Substitutions in a minibinder against a LURP-one-related family protein

Target, a Bacteroidota LURP-one-related family protein or one domain of it: MAAYKVTASGKRDFQLVADELVLGTLQYTEWFSFKAVITLADGSTFQIAPRGAWGTTIEVKAHDTVVLNFRMNWGGNILIKSRIHRKAFIFKQKSLFKNTYILQDKDGQEMLTIQPDFKWSNINHDYSLSATAEFDAFDNHALLLLTTVHCANYYMSIVTGMTVIAATA

Starting binder, 82 residues: NRLRFSDLSEAEARAFYNLFGNGGSPKHKRAFDLLDAGDEDAAIPLFLELLAEWMADIDNPPEDDEDDMSEDMRELEKQFRQ

This is the structural model for those sequences.
């Protein structure tokens, strides 16, 4: 299992690190949208933005080319489709009673574990990630790592937003 | 007592705006205009309608190009839709 750390800074910024090397960053470009930029260590950049009137499908683009997309279902699971890897994955909460997320392949094999780490002074979480050797062998696995961090942020935000509207009604 | 929008934490407000703020429909605009004017009682029914429409759209994904889909992607998408 390979270990990664994601450190949140400010309100919009996340940095992915392995063995003291910065592998990339995730930066939200607006305070109140799911629009973001991933920048990898080689300088390549990817834009994350919702698609359509409701934003239920999220696209990750290199320039104008969609390289990944994802959407959430009613169970809170997220289907991630990667054109780069020609694979799909399920991002989901590991259990109802733990704030731990996993990435599974089509056979249900857990390839990645994502653990939010609460920081008292911040509104964003740090993350600890643990990857299998199979996951680490993927080309551009840093892009997938930062995409899953975005999925964790997205899931927790959707759940919170739904809770807010229910509490006001 | 129900929660007031004026009492939301920064994290709660951000989450609420993330959920609805990406929409550009006339109903989105009307709902946010009422909220900005402080008329929460009038805004809430519109946000409940928007939530229901958002939830209905979850089951209506955009089409992918079939030529770009792998067997892996097709299989998992079928599992996911069920």
């Amino acid at each position: 299992m390979a270990a990664y750390k994601v450190t949140a800074s400010g309100k919009r910024d996340f940095q992915l690190v392995a063995d003291e090397l910065v592998l990339g960053t995730l930066q939200y470009t607006e305070w109140f949208s799911f629009k973001a930029v991933i920048t990898l260590a080689d300088g390549s950049t990817f834009q994350i933005a919702p698609r359509g009137a409701w934003g239920t499908t999220i696209e990750v683009k290199a320039h104008d080319t969609v390289v990944l997309n994802f959407r959430m279902n009613w169970g809170g699971n997220i289907l991630i489709k990667s054109r780069i890897h020609r694979k799909a994955f399920i991002f989901k909460q590991k259990s109802l009673f733990k704030n731990t997320y996993i990435l599974q392949d089509k056979d249900g094999q857990e390839m990645l574990t994502i653990q939010p780490d609460f920081k008292w002074s911040n509104i964003n979480h740090d993350y600890s990630l643990s990857a299998t050797a199979e996951f680490d062998a993927f080309d551009n696995h840093a892009l997938l790592l930062l995409t899953t961090v975005h999925c964790a942020n997205y899931y927790m935000s959707i759940v919170t937003g739904m809770t807010v509207i229910a509490a006001t009604a | 007592n129900r929660l007031r929008f004026s009492d939301l934490s920064e994290a709660e407000a951000r989450a609420f705006y993330n959920l609805f703020g990406n929409g550009g429909s006339p109903k989105h605009k009307r709902a946010f205009d009422l909220l900005d004017a402080g008329d929460e009682d009038a805004a809430i029914p519109l946000f409940l309608e928007l939530l229901a429409e958002w939830m209905a759209d979850i089951d209506n994904p955009p089409e992918d190009d079939e030529d770009d889909m792998s067997e892996d992607m097709r299989e998992l998408e079928k599992q996911f839709r069920q």

The site on the target includes a largely hydrophobic helix (I158, M162, V164, I165), aromatic loop residues (W31, F32, F34, W54, W74) and a basic patch (K81, R83, R86, K87, K106). All structures and effects on binding are computed, not measured. Each candidate is made from and compared with the reference, the best design so far. Substituted positions are always the binder's.

Candidate 1 changes P to D at position 61 and S to D at position 70. The proline rests on target R71, and the serine hydrogen-bonds to the backbone of target R86. The pair is predicted to diminish binding. Neither aspartate keeps these interactions, suggesting that negative charge near arginines does not replace a close fit.

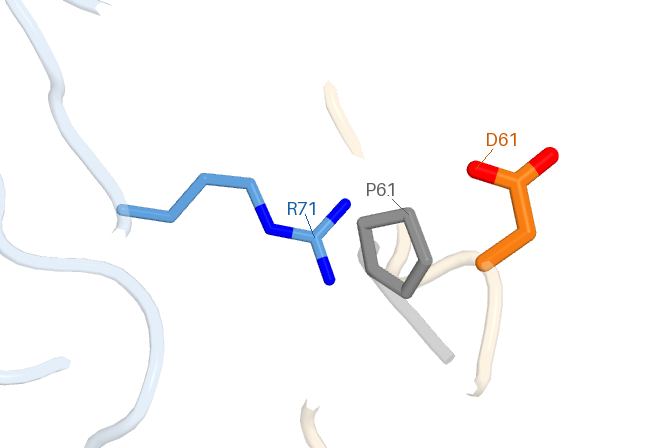
P to D at position 61 near target R71, with the old side chain gray, the new orange and target residues blue. Each close-up shows one of several predicted models, with close polar atoms joined by dashes; the discussion ignores those that don't recur across predictions.

Candidate 2 changes F to T at position 5, against target T168, and A to T at position 15, against target S157 and T160. It comes out far behind in the prediction. The binder cannot be placed reliably, so crowding by the branched threonine at 15 is only a possibility.

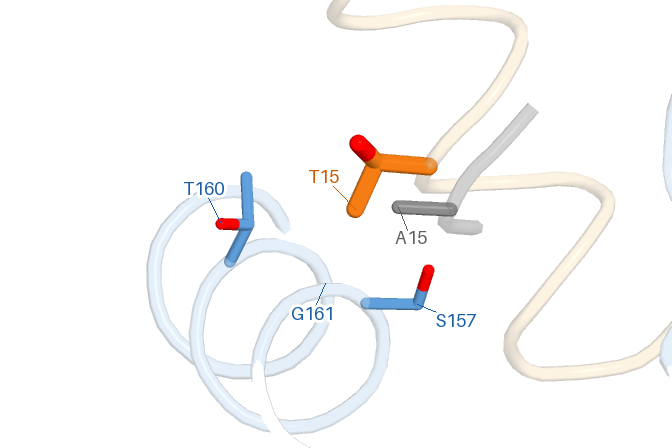
A to T at position 15, with target S157, T160 and G161.

Candidate 3 carries D to S at position 57 and I to D at position 58. The original aspartate touches target W54 and hydrogen-bonds to T56 and R71, while the isoleucine covers target T56 and N73. Predicted binding is weaker. The serine only grazes target W54 and the new aspartate has no steady partner, probably loosening the end of the binder's third helix.

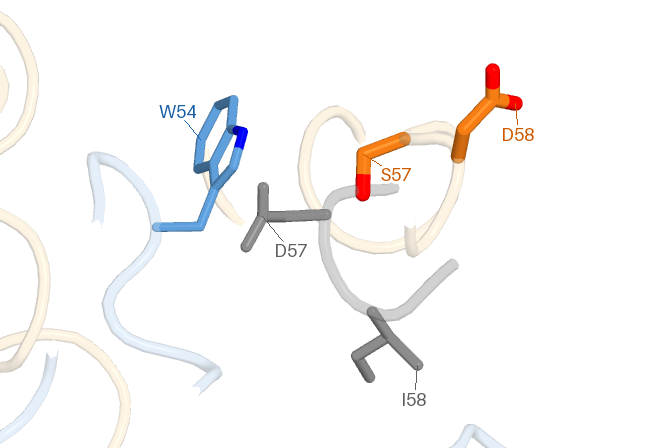
D to S at position 57 and I to D at position 58 near target W54, with the old binder overlaid on the new pose.

Candidate 4 substitutes L to F at position 8 and F to N at position 47, which contact target V164 and I165, respectively. It is predicted to bind more weakly. No dependable pose emerges, though asparagine would plausibly suit this hydrophobic surface poorly.

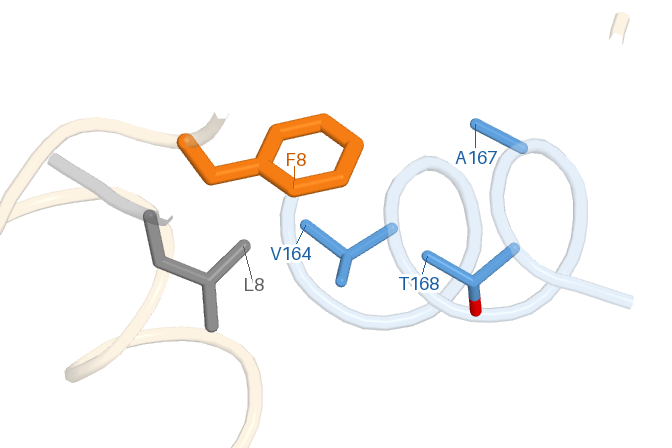
L to F at position 8, with target V164, A167 and T168.

Candidate 5 changes F to S at position 5, against target T168, and L to A at position 76, against target L79, A88, F89, I90 and K106. This is predicted to boost binding, and both substitutions enter the reference. The smaller residues make little contact, but binder F16, F20 and L51 now reach target I165. Removing bulk may let the binder settle differently against the target helix.

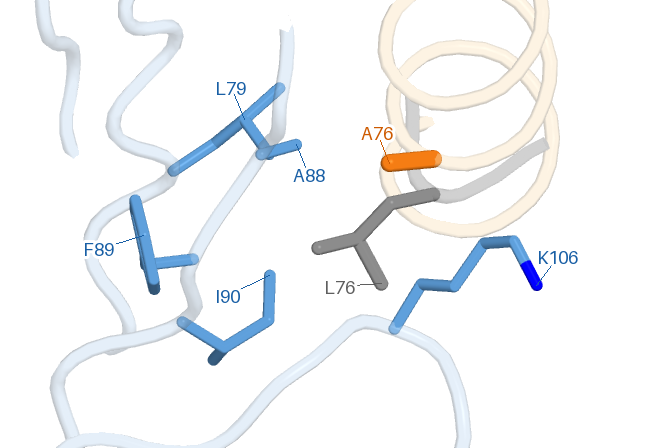
L to A at position 76, with target L79, A88, F89, I90 and K106.

Candidate 6 combines L to F at position 8, against target V164, with N to L at position 22, where asparagine touches target P50 and hydrogen-bonds to the G52 backbone. The prediction puts it behind. The phenylalanine spans target V164 and T168, and the leucine meets target F34, P50, G55 and Y154. The added packing may not repay the lost hydrogen bond.

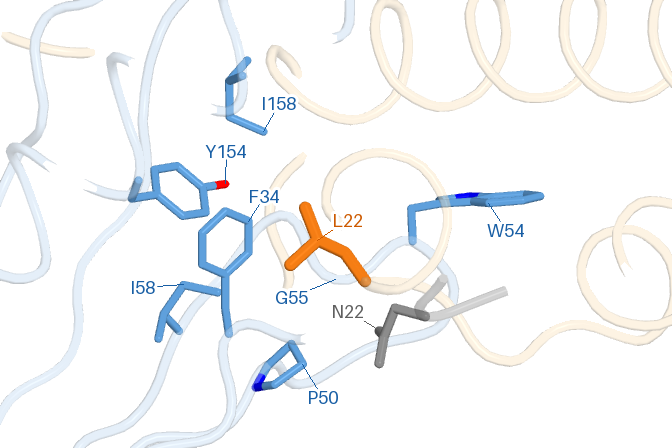
N to L at position 22, with target F34, P50, G55 and Y154.

Candidate 7 changes A to G at position 15, against target S157 and T160, and S to T at position 25, which has no steady partner. It comes out ahead in the prediction and becomes the reference. The threonine reaches target W54, the glycine only skims the target helix, and binder G24 forms a backbone hydrogen bond with target A53. Extra room at 15, the added methyl at 25, or both could be responsible.

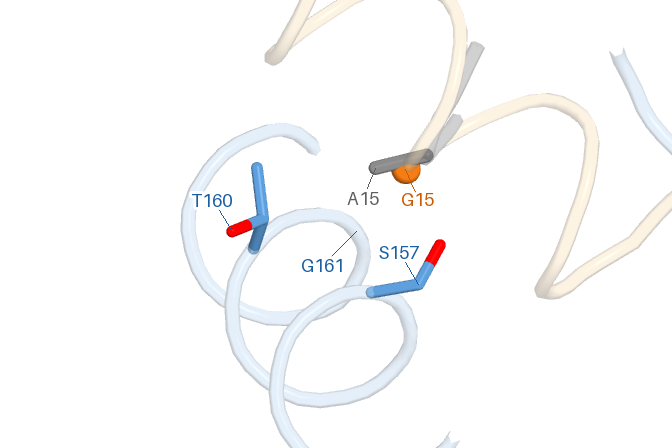
A to G at position 15, with target S157, T160 and G161.

Candidate 8 carries L to I at position 46, without steady target contact, and M to Y at position 73, where methionine lies among target K81, S82 and R86 to A88. Binding is predicted to diminish. Position 46 stays disengaged, and the tyrosine retains only target K81 and A88. A rigid ring may follow this surface less well than flexible methionine.

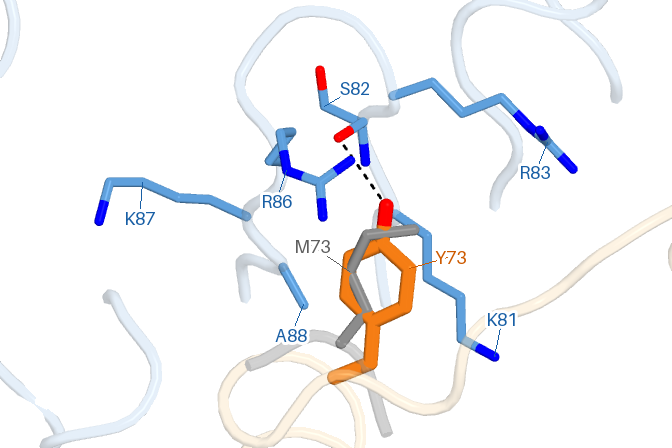
M to Y at position 73, with target K81 to R83 and R86 to A88.

Candidate 9 changes N to Q at position 1, which brushes target T168, and Y to S at position 17, which leans on target F32. It is predicted to bind much more weakly. The glutamine meets target A167 and the serine still touches F32. Lost aromatic surface may matter, but the contacts do not explain so large a drop.

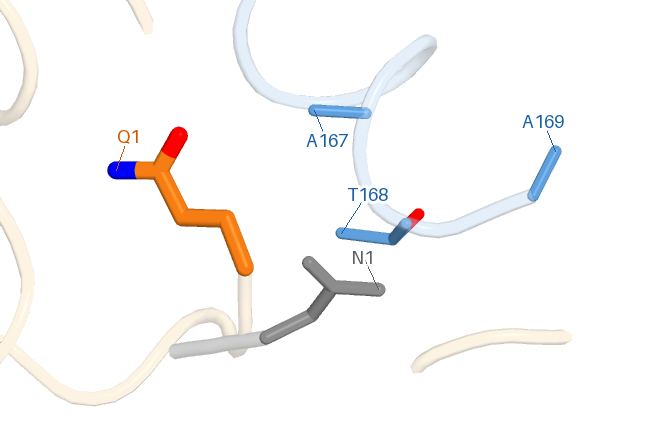
N to Q at position 1, with target A167, T168 and A169.

Candidate 10 substitutes E to V at position 10 and A to M at position 11. The glutamate forms a salt bridge with target K11 and touches W31 and I123, while the alanine grazes target T160. The candidate falls far behind in the prediction. Both new residues contact target I123 and the valine keeps W31, but the salt bridge is gone, a likely part of the cost.

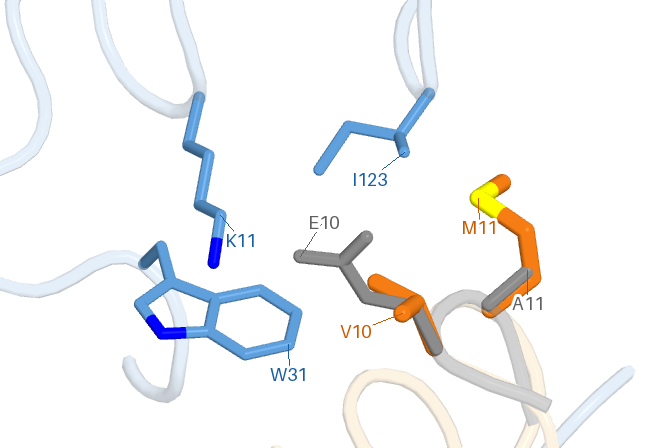
E to V at position 10 and A to M at position 11, with target K11, W31 and I123.

Candidate 11 changes F to L at position 16 and F to M at position 20, whose rings lie on target V164 and I165, respectively. Predicted binding diminishes sharply. The leucine shifts to target I165, which the methionine scarcely reaches. The rings may help seat the binder's first helix, since binder E10 and N18 also lose contacts.

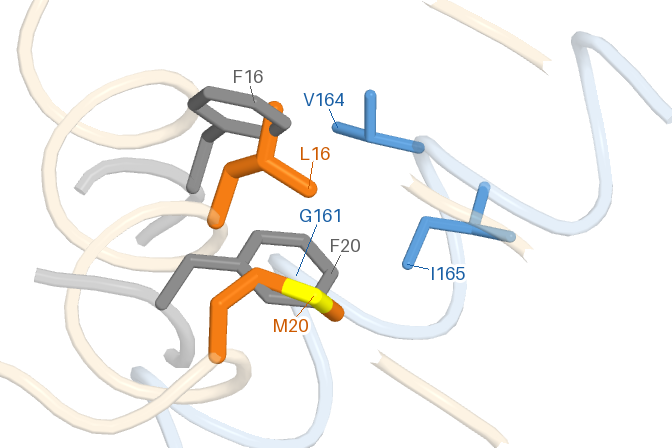
F to L at position 16 and F to M at position 20, with target G161, V164 and I165.

Candidate 12 carries N to A at position 18 and N to K at position 60. Binder N18 touches target F32 and F34 and hydrogen-bonds to S33 and S157, while binder N60 brushes target R71. Tighter binding is predicted, and both substitutions are carried forward. The alanine fits against target F34 and S157. Target R71 hydrogen-bonds to the lysine's backbone and gains a salt bridge with binder D57. The benefit may come from burying fewer polar atoms at 18 or from better engagement of that arginine.

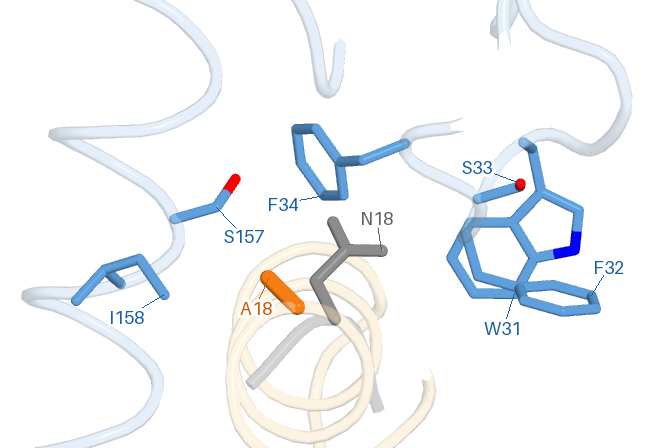
N to A at position 18, with target W31 to F34, S157 and I158.

Candidate 13 changes R to Q at position 14 and M to E at position 73. The arginine lies along target W31, F32 and I123 and hydrogen-bonds to N124, and the methionine contacts target K81 and R86 to A88. It comes out behind in the prediction. The glutamine bonds to target S157 instead, and the glutamate loses target A88. Complementary charge at 73 may be a poor trade for nonpolar packing.

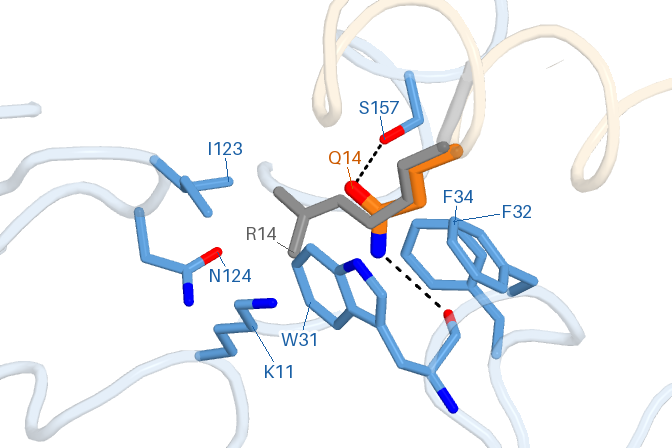
R to Q at position 14, with target W31, F32, F34, I123, N124 and S157.

Candidate 14 pairs H to Y at position 28, against target W54, with D to F at position 64, in slight contact with target R83. Much weaker binding is predicted. The phenylalanine finds target V66, L68, N69 and K81, but the tyrosine disengages and binder G24 loses its bond to target A53. Releasing that target loop probably outweighs the new packing.

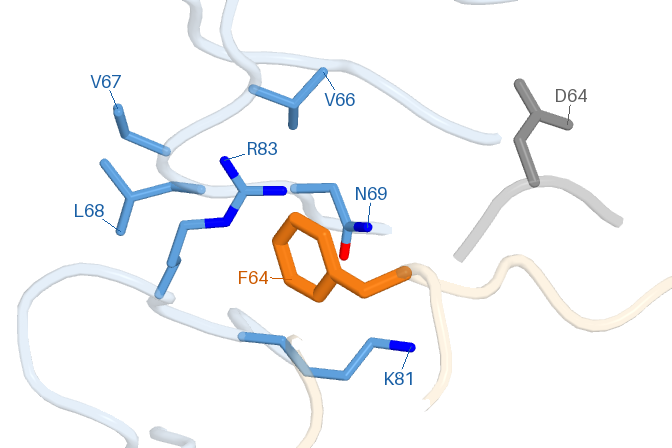
D to F at position 64 near target V66 to N69, K81 and R83, with the old binder overlaid on the new pose.

Candidate 15 changes T to Y at position 25, against target A53 and W54, and W to T at position 54, which spans target T56, I158 and M162. The prediction places it far behind. The tyrosine makes no lasting contact and the threonine hardly reaches target T56. Binder H28 and E53 also lose interactions with target W54, suggesting a looser hold on both loop and helix.

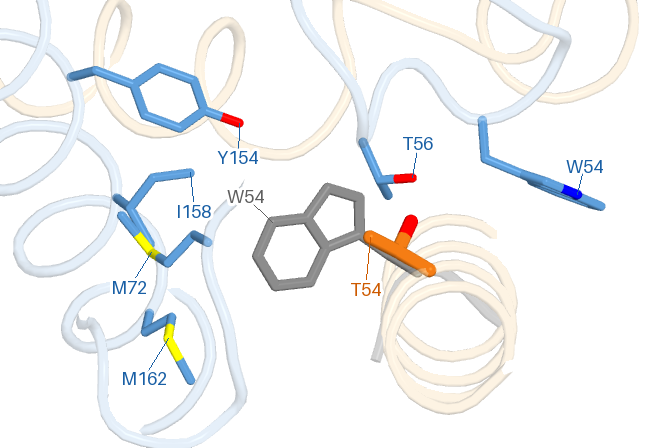
W to T at binder position 54, with target W54, T56, I158 and M162.

Candidate 16 combines E to V at position 10, the salt-bridge partner of target K11, with D to T at position 72, where aspartate touches target K87 and K106 and hydrogen-bonds to the A88 backbone. It is predicted to bind more weakly. The valine contacts target K11, W31 and I123, and the threonine keeps only K106. Removing carboxylates beside lysines is the likely cost.

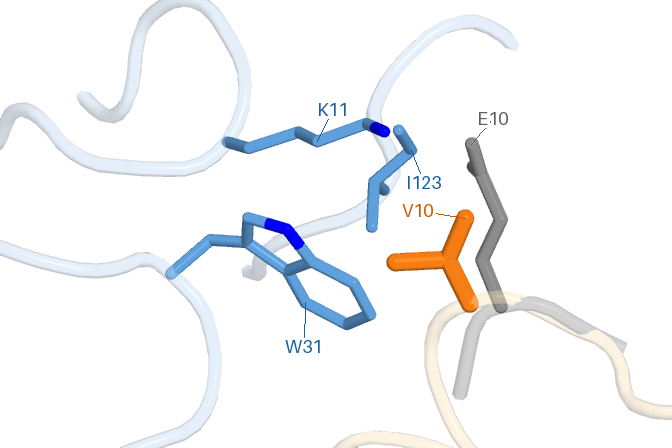
E to V at position 10, with target K11, W31 and I123.

Candidate 17 changes A to L at position 18, against target F34 and S157, and M to Y at position 73, in the target's basic patch. This is predicted to diminish binding greatly. The leucine adds target Y154 and I158, and the tyrosine hydrogen-bonds to the target S82 backbone but leaves R86. Binder R14 loses its bond to target N124, so bulk at 18 may displace the first helix, although the tyrosine could also contribute.

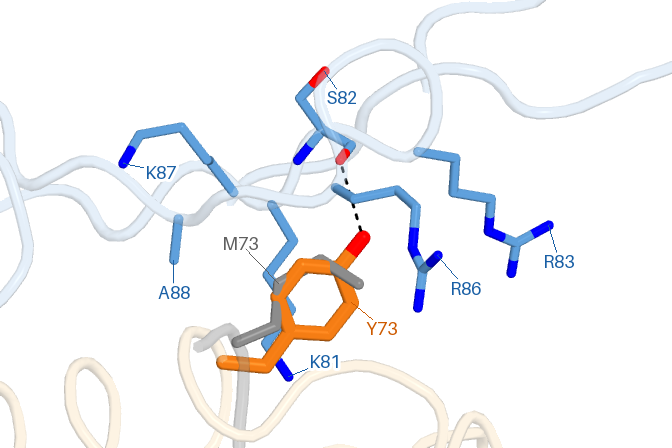
M to Y at position 73, with target K81 to R83 and R86 to A88.

Candidate 18 substitutes A to L at position 11, which skims target I123 and T160, and F to L at position 80, which nestles among target M72, N73 and N77 to L79. It comes out behind in the prediction. Binder L11 meets target I123, while binder L80 touches only target N77 and I90, probably filling that surface less well than the ring.

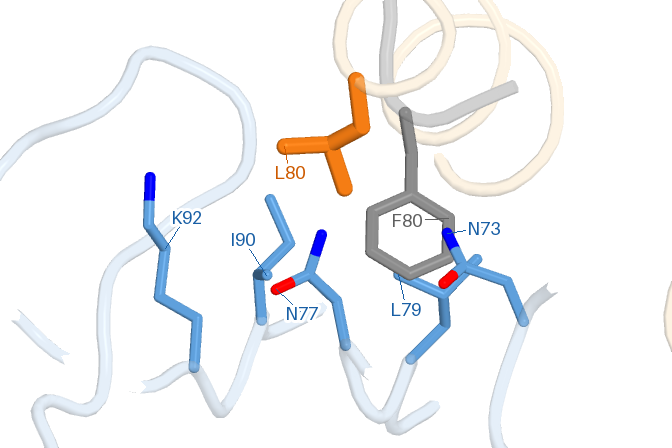
F to L at position 80 near target N73, N77, L79 and I90, with the old binder overlaid on the new pose.

Candidate 12 is the best overall, far ahead of the start in the prediction. It carries F to S at position 5, A to G at 15, N to A at 18, S to T at 25, N to K at 60 and L to A at 76.

Final sequence: NRLRSSDLSEAEARGFYALFGNGGTPKHKRAFDLLDAGDEDAAIPLFLELLAEWMADIDKPPEDDEDDMSEDMREAEKQFRQ

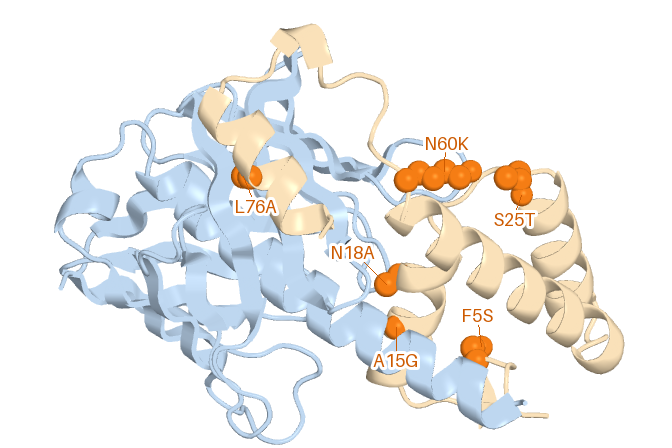
The final complex, with the target pale blue, the binder pale orange and side chains that differ from the start as orange spheres.

Because substitutions come in pairs, preferences at single positions are inferred. Along the target helix and its neighboring loops, the predictions favor small binder residues at 15 and 18, aromatic rings at 16, 17, 20 and 54, glutamate at 10 for target K11, and arginine at 14 for target W31 and N124. Around target W54, T56 and R71, they favor binder T25, H28, D57 and I58, with K60 contributing through its backbone. Across the basic patch and adjoining strands, they favor hydrogen bonds from binder S70 and D72, flexible methionine at 73 and phenylalanine at 80, while large side chains at 5 and 76 appear dispensable. They disfavor added bulk at 15 or 18, tyrosine at 25, 28 or 73, and trading established packing or polar bonds for extra charge or hydrophobic surface alone.